# Mutations in a minibinder against a type 1 fimbrial protein

The target is a type 1 fimbrial protein from an unclassified Stenotrophomonas.

Target sequence: MIAPSPQDTLKPMKIRASLTLPALLCTGLAFPCAATPLEITGEVTASTCLVNDSNGPIHIDLGRTSLSRINSLTRRDDTAFAITVSCPGSTGAQQIGLQLTGPADPVTGAIALDGPSSATRIGVAILTGQGEKLRMDEQPITLVNVPAGGQRRLDFFAALVPLGDGATAGSVRARAELTLIYR

Starting binder sequence: DIEQRLIAGGNVQDIHDPALDATLRIRHHSDGTITARLRVKGRPPVDLPVTKLSPNRFRVRIRRVRQ

The predicted pose of the binder on its target:
């Protein structure tokens, strides 16, 4: 595995794969020798980064809004949130992929609501700090450069958006999965 | 028309080893359990035992693969 640093110097995963190909002595019979199975043995110690100083889920509470605000593209109540990646114990700078995945509306790319939600035809859009809309159906990856022993903050916004006509009010719950990708 | 949104991201760590063309996926589940799955190109994925050493360090034991 490649640690996020360019030289794997902070790759905390020590994969010791003992690729042992014992010689098989095949004698006497026309049966094909079984190929020696690839034997992977060992122990891996993986060190990972932390998200928001914890490994717990990120919870975003957007509070209350109305259908008229959601339908009015001129006055959206966007909620700011941040993802901070810290890599304690790293000895070199690391480049880490931050990948967001989730159920997505195919037209807008917004996150589709979870089954407990009672609102309909409403989704959750995720925007970068620069206002760029992330399409969850494209599983976007943001590259993050984390300094040695340090951290890097990325800012985002979450917003309720209509998924076409006929949105109805109700509770909203949506889920996305955050994956840290070490290269 | 009161709405509250929660986005709860899973905590997944994908660690790629280009020498083996392998990916180790460590997944933190909401019930507090941790699983590890190793994918090596050309082989079926294997679930591996994992021990949490610290919040950001894990030990995964790779056993002999029997054919």

All structures and outcomes here are computed predictions, and none comes from an assay.

## Q13K

The first candidate places lysine at binder Gln13, a strand residue that packs against the target's Thr48, Leu180 and Tyr182 and hydrogen-bonds to Tyr182. With this mutation, recognition of the target is predicted to deteriorate, and the starting design remains the running best. No reliable pose emerges, so new contacts cannot be assigned. A long, positively charged side chain may be poorly suited to these partly nonpolar surroundings.

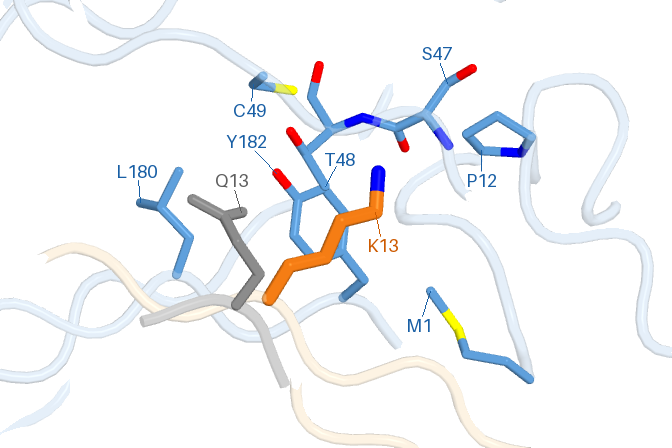
Q13K laid onto the earlier pose near target Thr48, Leu180 and Tyr182, with the old side chain gray, the new one orange and target residues blue. The close-ups each come from a single predicted structure, whose polar contacts are dashed; the text goes by what most predictions agree on, which may be fewer bonds.

## Q13H

The same glutamine, resting on target Thr48, Leu180 and Tyr182, now becomes histidine. The binder with Q13H is predicted to outbind the running best by a wide margin, and replaces it. His13 preserves the packing and the hydrogen bond to Tyr182 and adds a bond to target Asn55, although binder Ile62 loses touch with target Ile40. A compact ring probably fills the site better while remaining polar enough to hydrogen-bond.

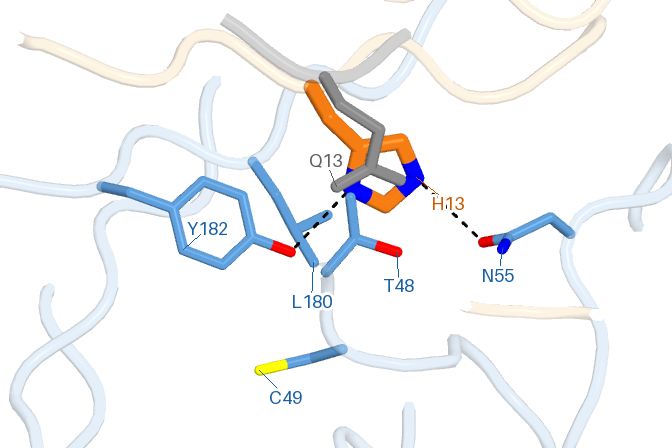
Q13H beside target Thr48, Asn55, Leu180 and Tyr182.

## L24F

Binder Leu24, a strand residue that only grazes target Ala46, becomes phenylalanine. Predicted affinity for the target worsens, and the mutation is discarded. Phe24 makes no consistent target contact, and binder His13 loses its bond to target Asn55. The larger ring may disturb the binder's own packing, but the contacts do not settle the cause.

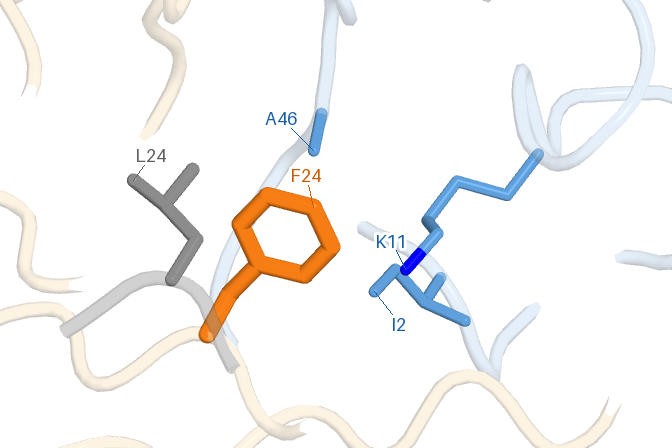
L24F with target Ile2, Lys11 and Ala46.

## H13W

Tryptophan replaces binder His13, which packs against target Thr48, Leu180 and Tyr182 and hydrogen-bonds to Asn55 and Tyr182. The computed verdict on H13W is greatly reduced binding, so histidine stays. The variant has no dependable pose. Together with the lysine result, this suggests a site that accepts medium-sized polar residues but has little room for a long chain or a double ring.

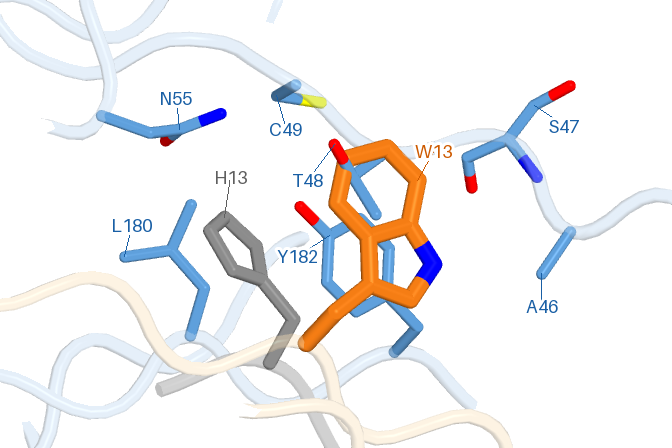
H13W laid onto the earlier pose, with target Thr48, Asn55, Leu180 and Tyr182.

## F58I

This candidate substitutes isoleucine for binder Phe58, whose backbone pairs with target Ala46 and whose ring lies against Thr48. F58I yields a binder predicted to grip the target less firmly, and it is rejected. The backbone bond survives, but the Thr48 packing disappears, as does the bond from binder His13 to target Asn55. Binder Asn56 gains contact with target Pro88. Isoleucine probably lacks the reach and flat face needed to cover Thr48.

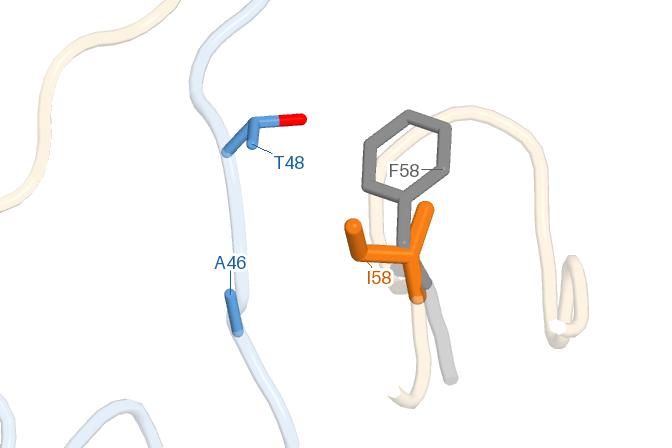
F58I beside target Ala46 and Thr48.

## N11Q

Binder Asn11, in a loop, packs against target Val51 and Asn55 and hydrogen-bonds to the backbones of Asn55 and Gly56. The computation estimates that lengthening it to glutamine boosts binding, and this candidate becomes the running best. Gln11 keeps the packing and the Gly56 bond but gives up the bond to Asn55. Binder Asn56 gains contact with target Pro88, while several other contacts lapse, including binder His13's bond to target Asn55, which is evidently dispensable. The longer amide may sit more comfortably against the target loop, though the contacts offer no clear explanation.

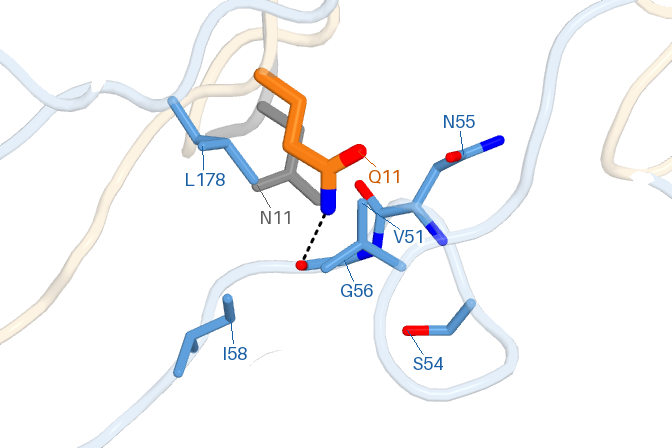
N11Q among target Val51, Ser54, Asn55 and Gly56.

## A8L

Ala8, in the binder's first strand, pairs by its backbone with target Ile58 and packs against that residue. Should leucine replace it, recognition of the target is expected to improve, and A8L therefore joins Q13H and N11Q in the running best. Leu8 retains the backbone bond and reaches target Ile60, Phe81 and Leu100, while binder Leu6 gains contact with target Val124. Some nearby backbone bonds are lost, but leucine probably outweighs them by filling hydrophobic space that alanine leaves empty.

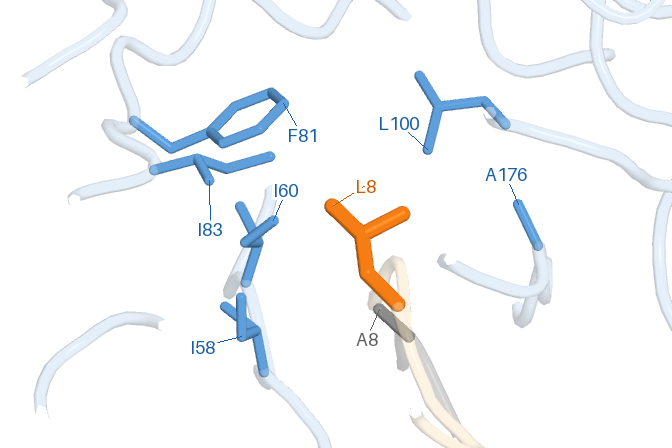
A8L among target Ile58, Ile60, Phe81 and Leu100.

## H28V

Binder His28, a strand residue lying against target Asn55, becomes valine. The binder with H28V roughly matches the running best in predicted affinity and is not retained. Val28 still touches Asn55, suggesting that this contact does not require a ring or a polar group. Elsewhere, the salt bridge between binder Arg63 and target Glu39 is among the contacts lost, with no apparent net cost.

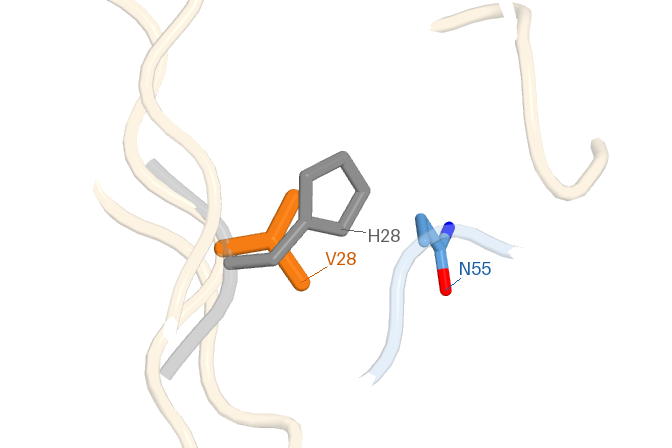
H28V beside target Asn55.

## E3N

Asparagine replaces binder Glu3, a loop residue that meets target Val172 through a backbone hydrogen bond. Predicted affinity is essentially maintained, and the running best stands. Asn3 forms the same bond, so the negative charge appears unnecessary. New contacts from binder Leu20 and Leu38 to target Met1 bring no evident benefit.

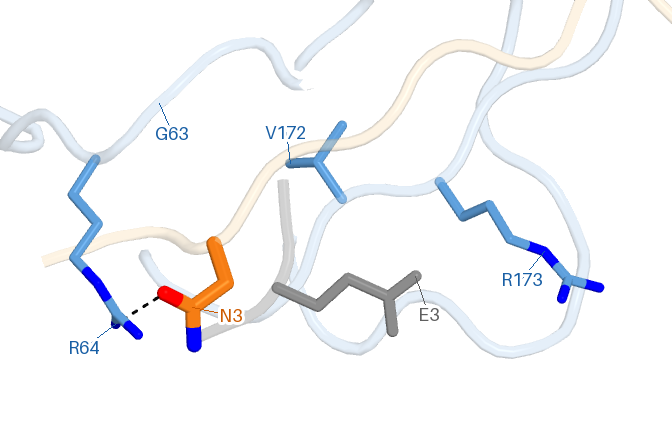
E3N near target Arg64, Val172 and Arg173.

## R64L

Binder Arg64, in the last strand, pairs with the backbone of target Ile40 and packs against it; here it becomes leucine. The computed verdict is largely unchanged binding, so arginine is kept. Leu64 holds the backbone bond but loses the packing, and binder Gln11 loses a bond to the backbone of target Ser54. Strand pairing seems to matter more here than the side chain.

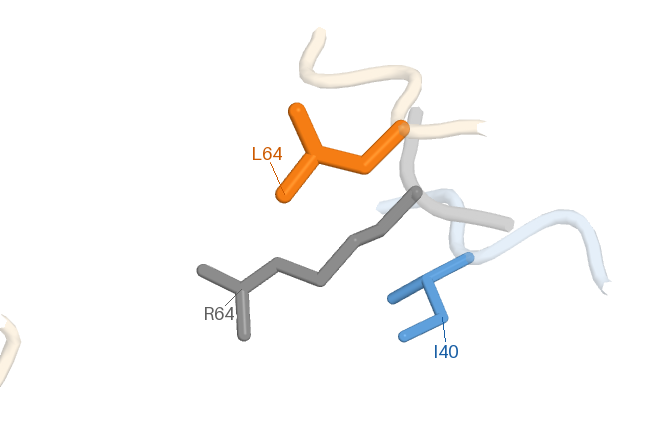
R64L beside target Ile40.

## E3L

Binder Glu3, with its backbone bond to target Val172, is next changed to leucine. E3L yields a binder predicted to grip the target about as firmly as the running best, and it is set aside. The bond again persists. Since acidic, amide and hydrophobic residues perform alike, the position probably contributes mainly through its backbone.

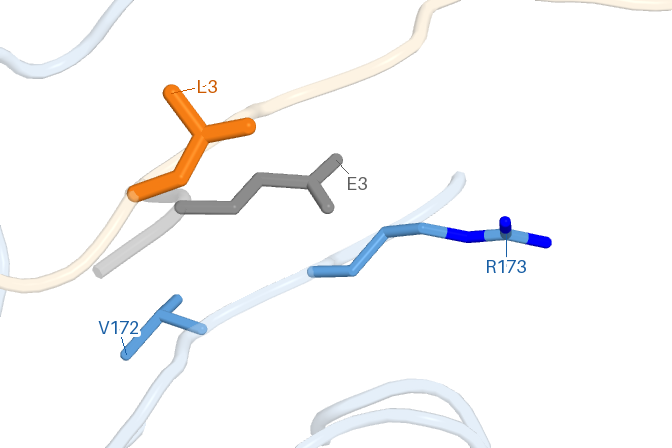
E3L with target Val172 and Arg173.

## R63S

Serine replaces binder Arg63, a strand residue that packs against target Glu39 and forms a salt bridge with it. The computation estimates little change in binding, leaving the running best in place. Ser63 loses both interactions and only brushes target Thr41. The salt bridge may be worth little because water competes effectively for the charged groups.

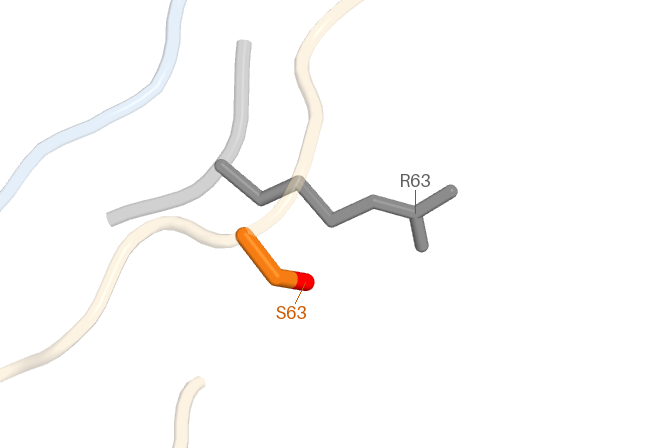
R63S with the old binder laid onto the new pose, and no target residue near enough to be drawn.

## Q4W

Binder Gln4, at the start of the first strand, pairs with the backbone of target Leu62 and packs against Val172. Should it become tryptophan, recognition is expected to continue much as before, so Q4W is not adopted. Trp4 spreads across target Leu62, Gly63, Thr79, Val124, Ala158, Ala159, Leu160 and Val172. However, binder Leu6 loses contact with target Leu62, and binder Ile2 shifts from target Gly170 and Ser171 to Thr65. These rearrangements may offset the added packing.

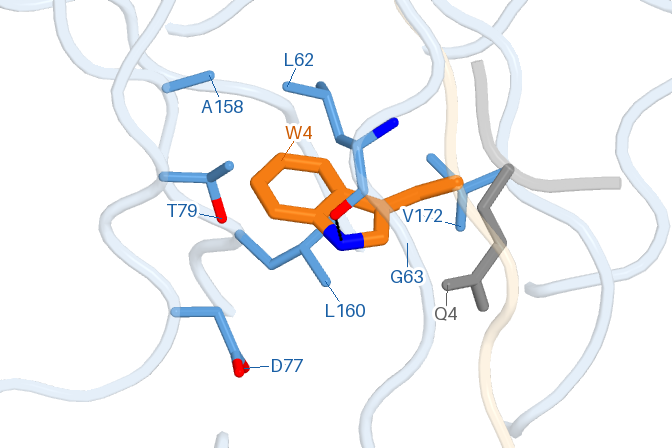
Q4W among target Leu62, Thr79, Ala158, Leu160 and Val172.

## L6F

Phenylalanine replaces binder Leu6, which pairs with the backbone of target Ile60 and packs against Ile60, Leu62, Val124 and Ala174. The binder with L6F approximately matches the running best in predicted binding, and leucine stays. Phe6 additionally reaches target Phe81, Ile111, Ile126 and Ala176, but binder Leu8 loses contact with target Ile60 and Phe81. The two binder side chains may be competing for the same hydrophobic space.

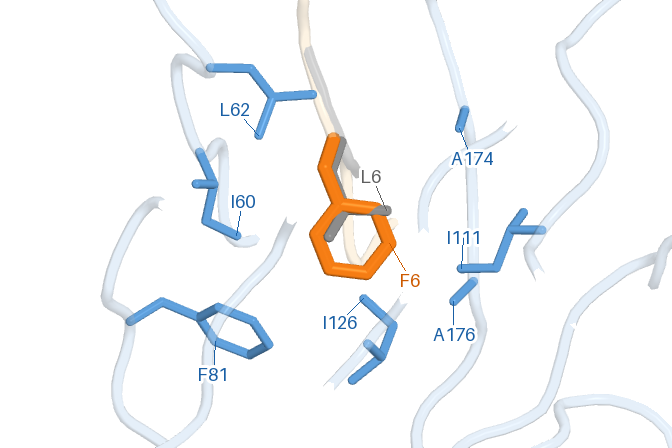
L6F among target Ile60, Leu62, Phe81, Ile111 and Ile126.

## P55Q

Binder Pro55, a loop residue whose backbone hydrogen-bonds to target Asn55, becomes glutamine. Predicted affinity is broadly maintained, and the mutation is not carried forward. Gln55 keeps that bond, packs against target Leu50 and bonds to the backbone of Asp53, while binder Gln11 loses its bond to target Ser54. That loss, or greater loop flexibility without proline, could cancel the gains.

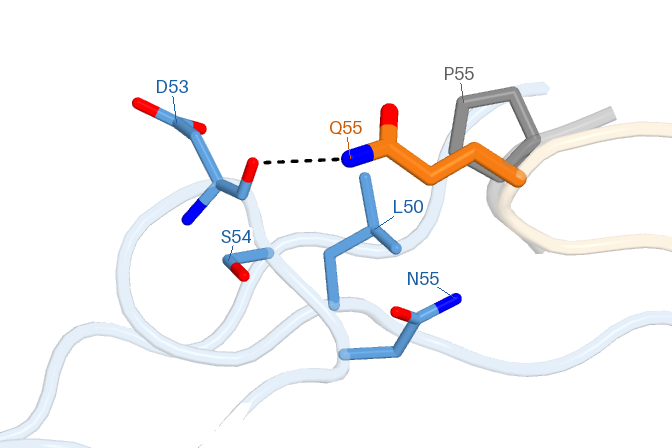
P55Q near target Leu50, Asp53, Ser54 and Asn55.

## The binder and its target

The best design overall combines Q13H, N11Q and A8L. It is predicted to bind far better than the starting design, through a confidently modelled interface.

Final binder sequence: DIEQRLILGGQVHDIHDPALDATLRIRHHSDGTITARLRVKGRPPVDLPVTKLSPNRFRVRIRRVRQ

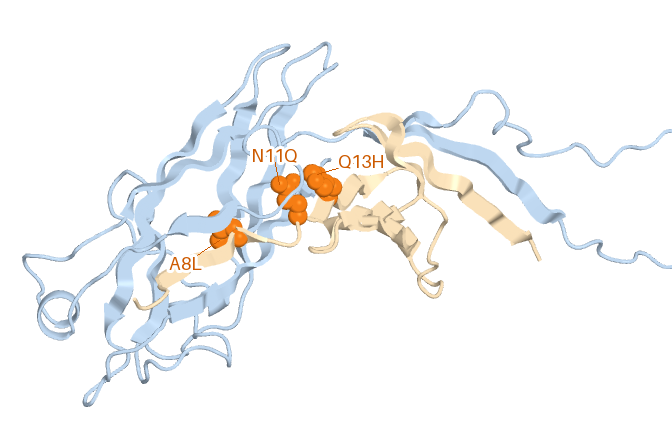
The final complex, with the target pale blue, the binder pale orange and side chains that differ from the start as orange spheres.

The predictions favor a binder that pairs extensively with the target's strands. Binder residues 3 to 9 run between target Ile58 to Leu62 and Val172 to Ala176, residues 12 to 16 follow target Leu178 to Tyr182, and residues 56 to 66 follow target Leu38 to Thr48.

On this framework, they favor leucine over alanine at binder position 8, reaching the target's hydrophobic interior, with either leucine or phenylalanine at position 6. Position 13 does best with compact, polar histidine against target Thr48, Leu180 and Tyr182. Glutamine is preferred at position 11, beside the target loop, and phenylalanine at position 58, over target Thr48.

The predictions argue against lysine or tryptophan at binder position 13, isoleucine at 58 and phenylalanine at 24. Positions 3, 28, 55, 63 and 64 tolerate the substitutions tried, while extra bulk at 4 or 6 adds contacts without a clear predicted gain. New packing appears most useful where it fills space that neighbouring side chains leave empty.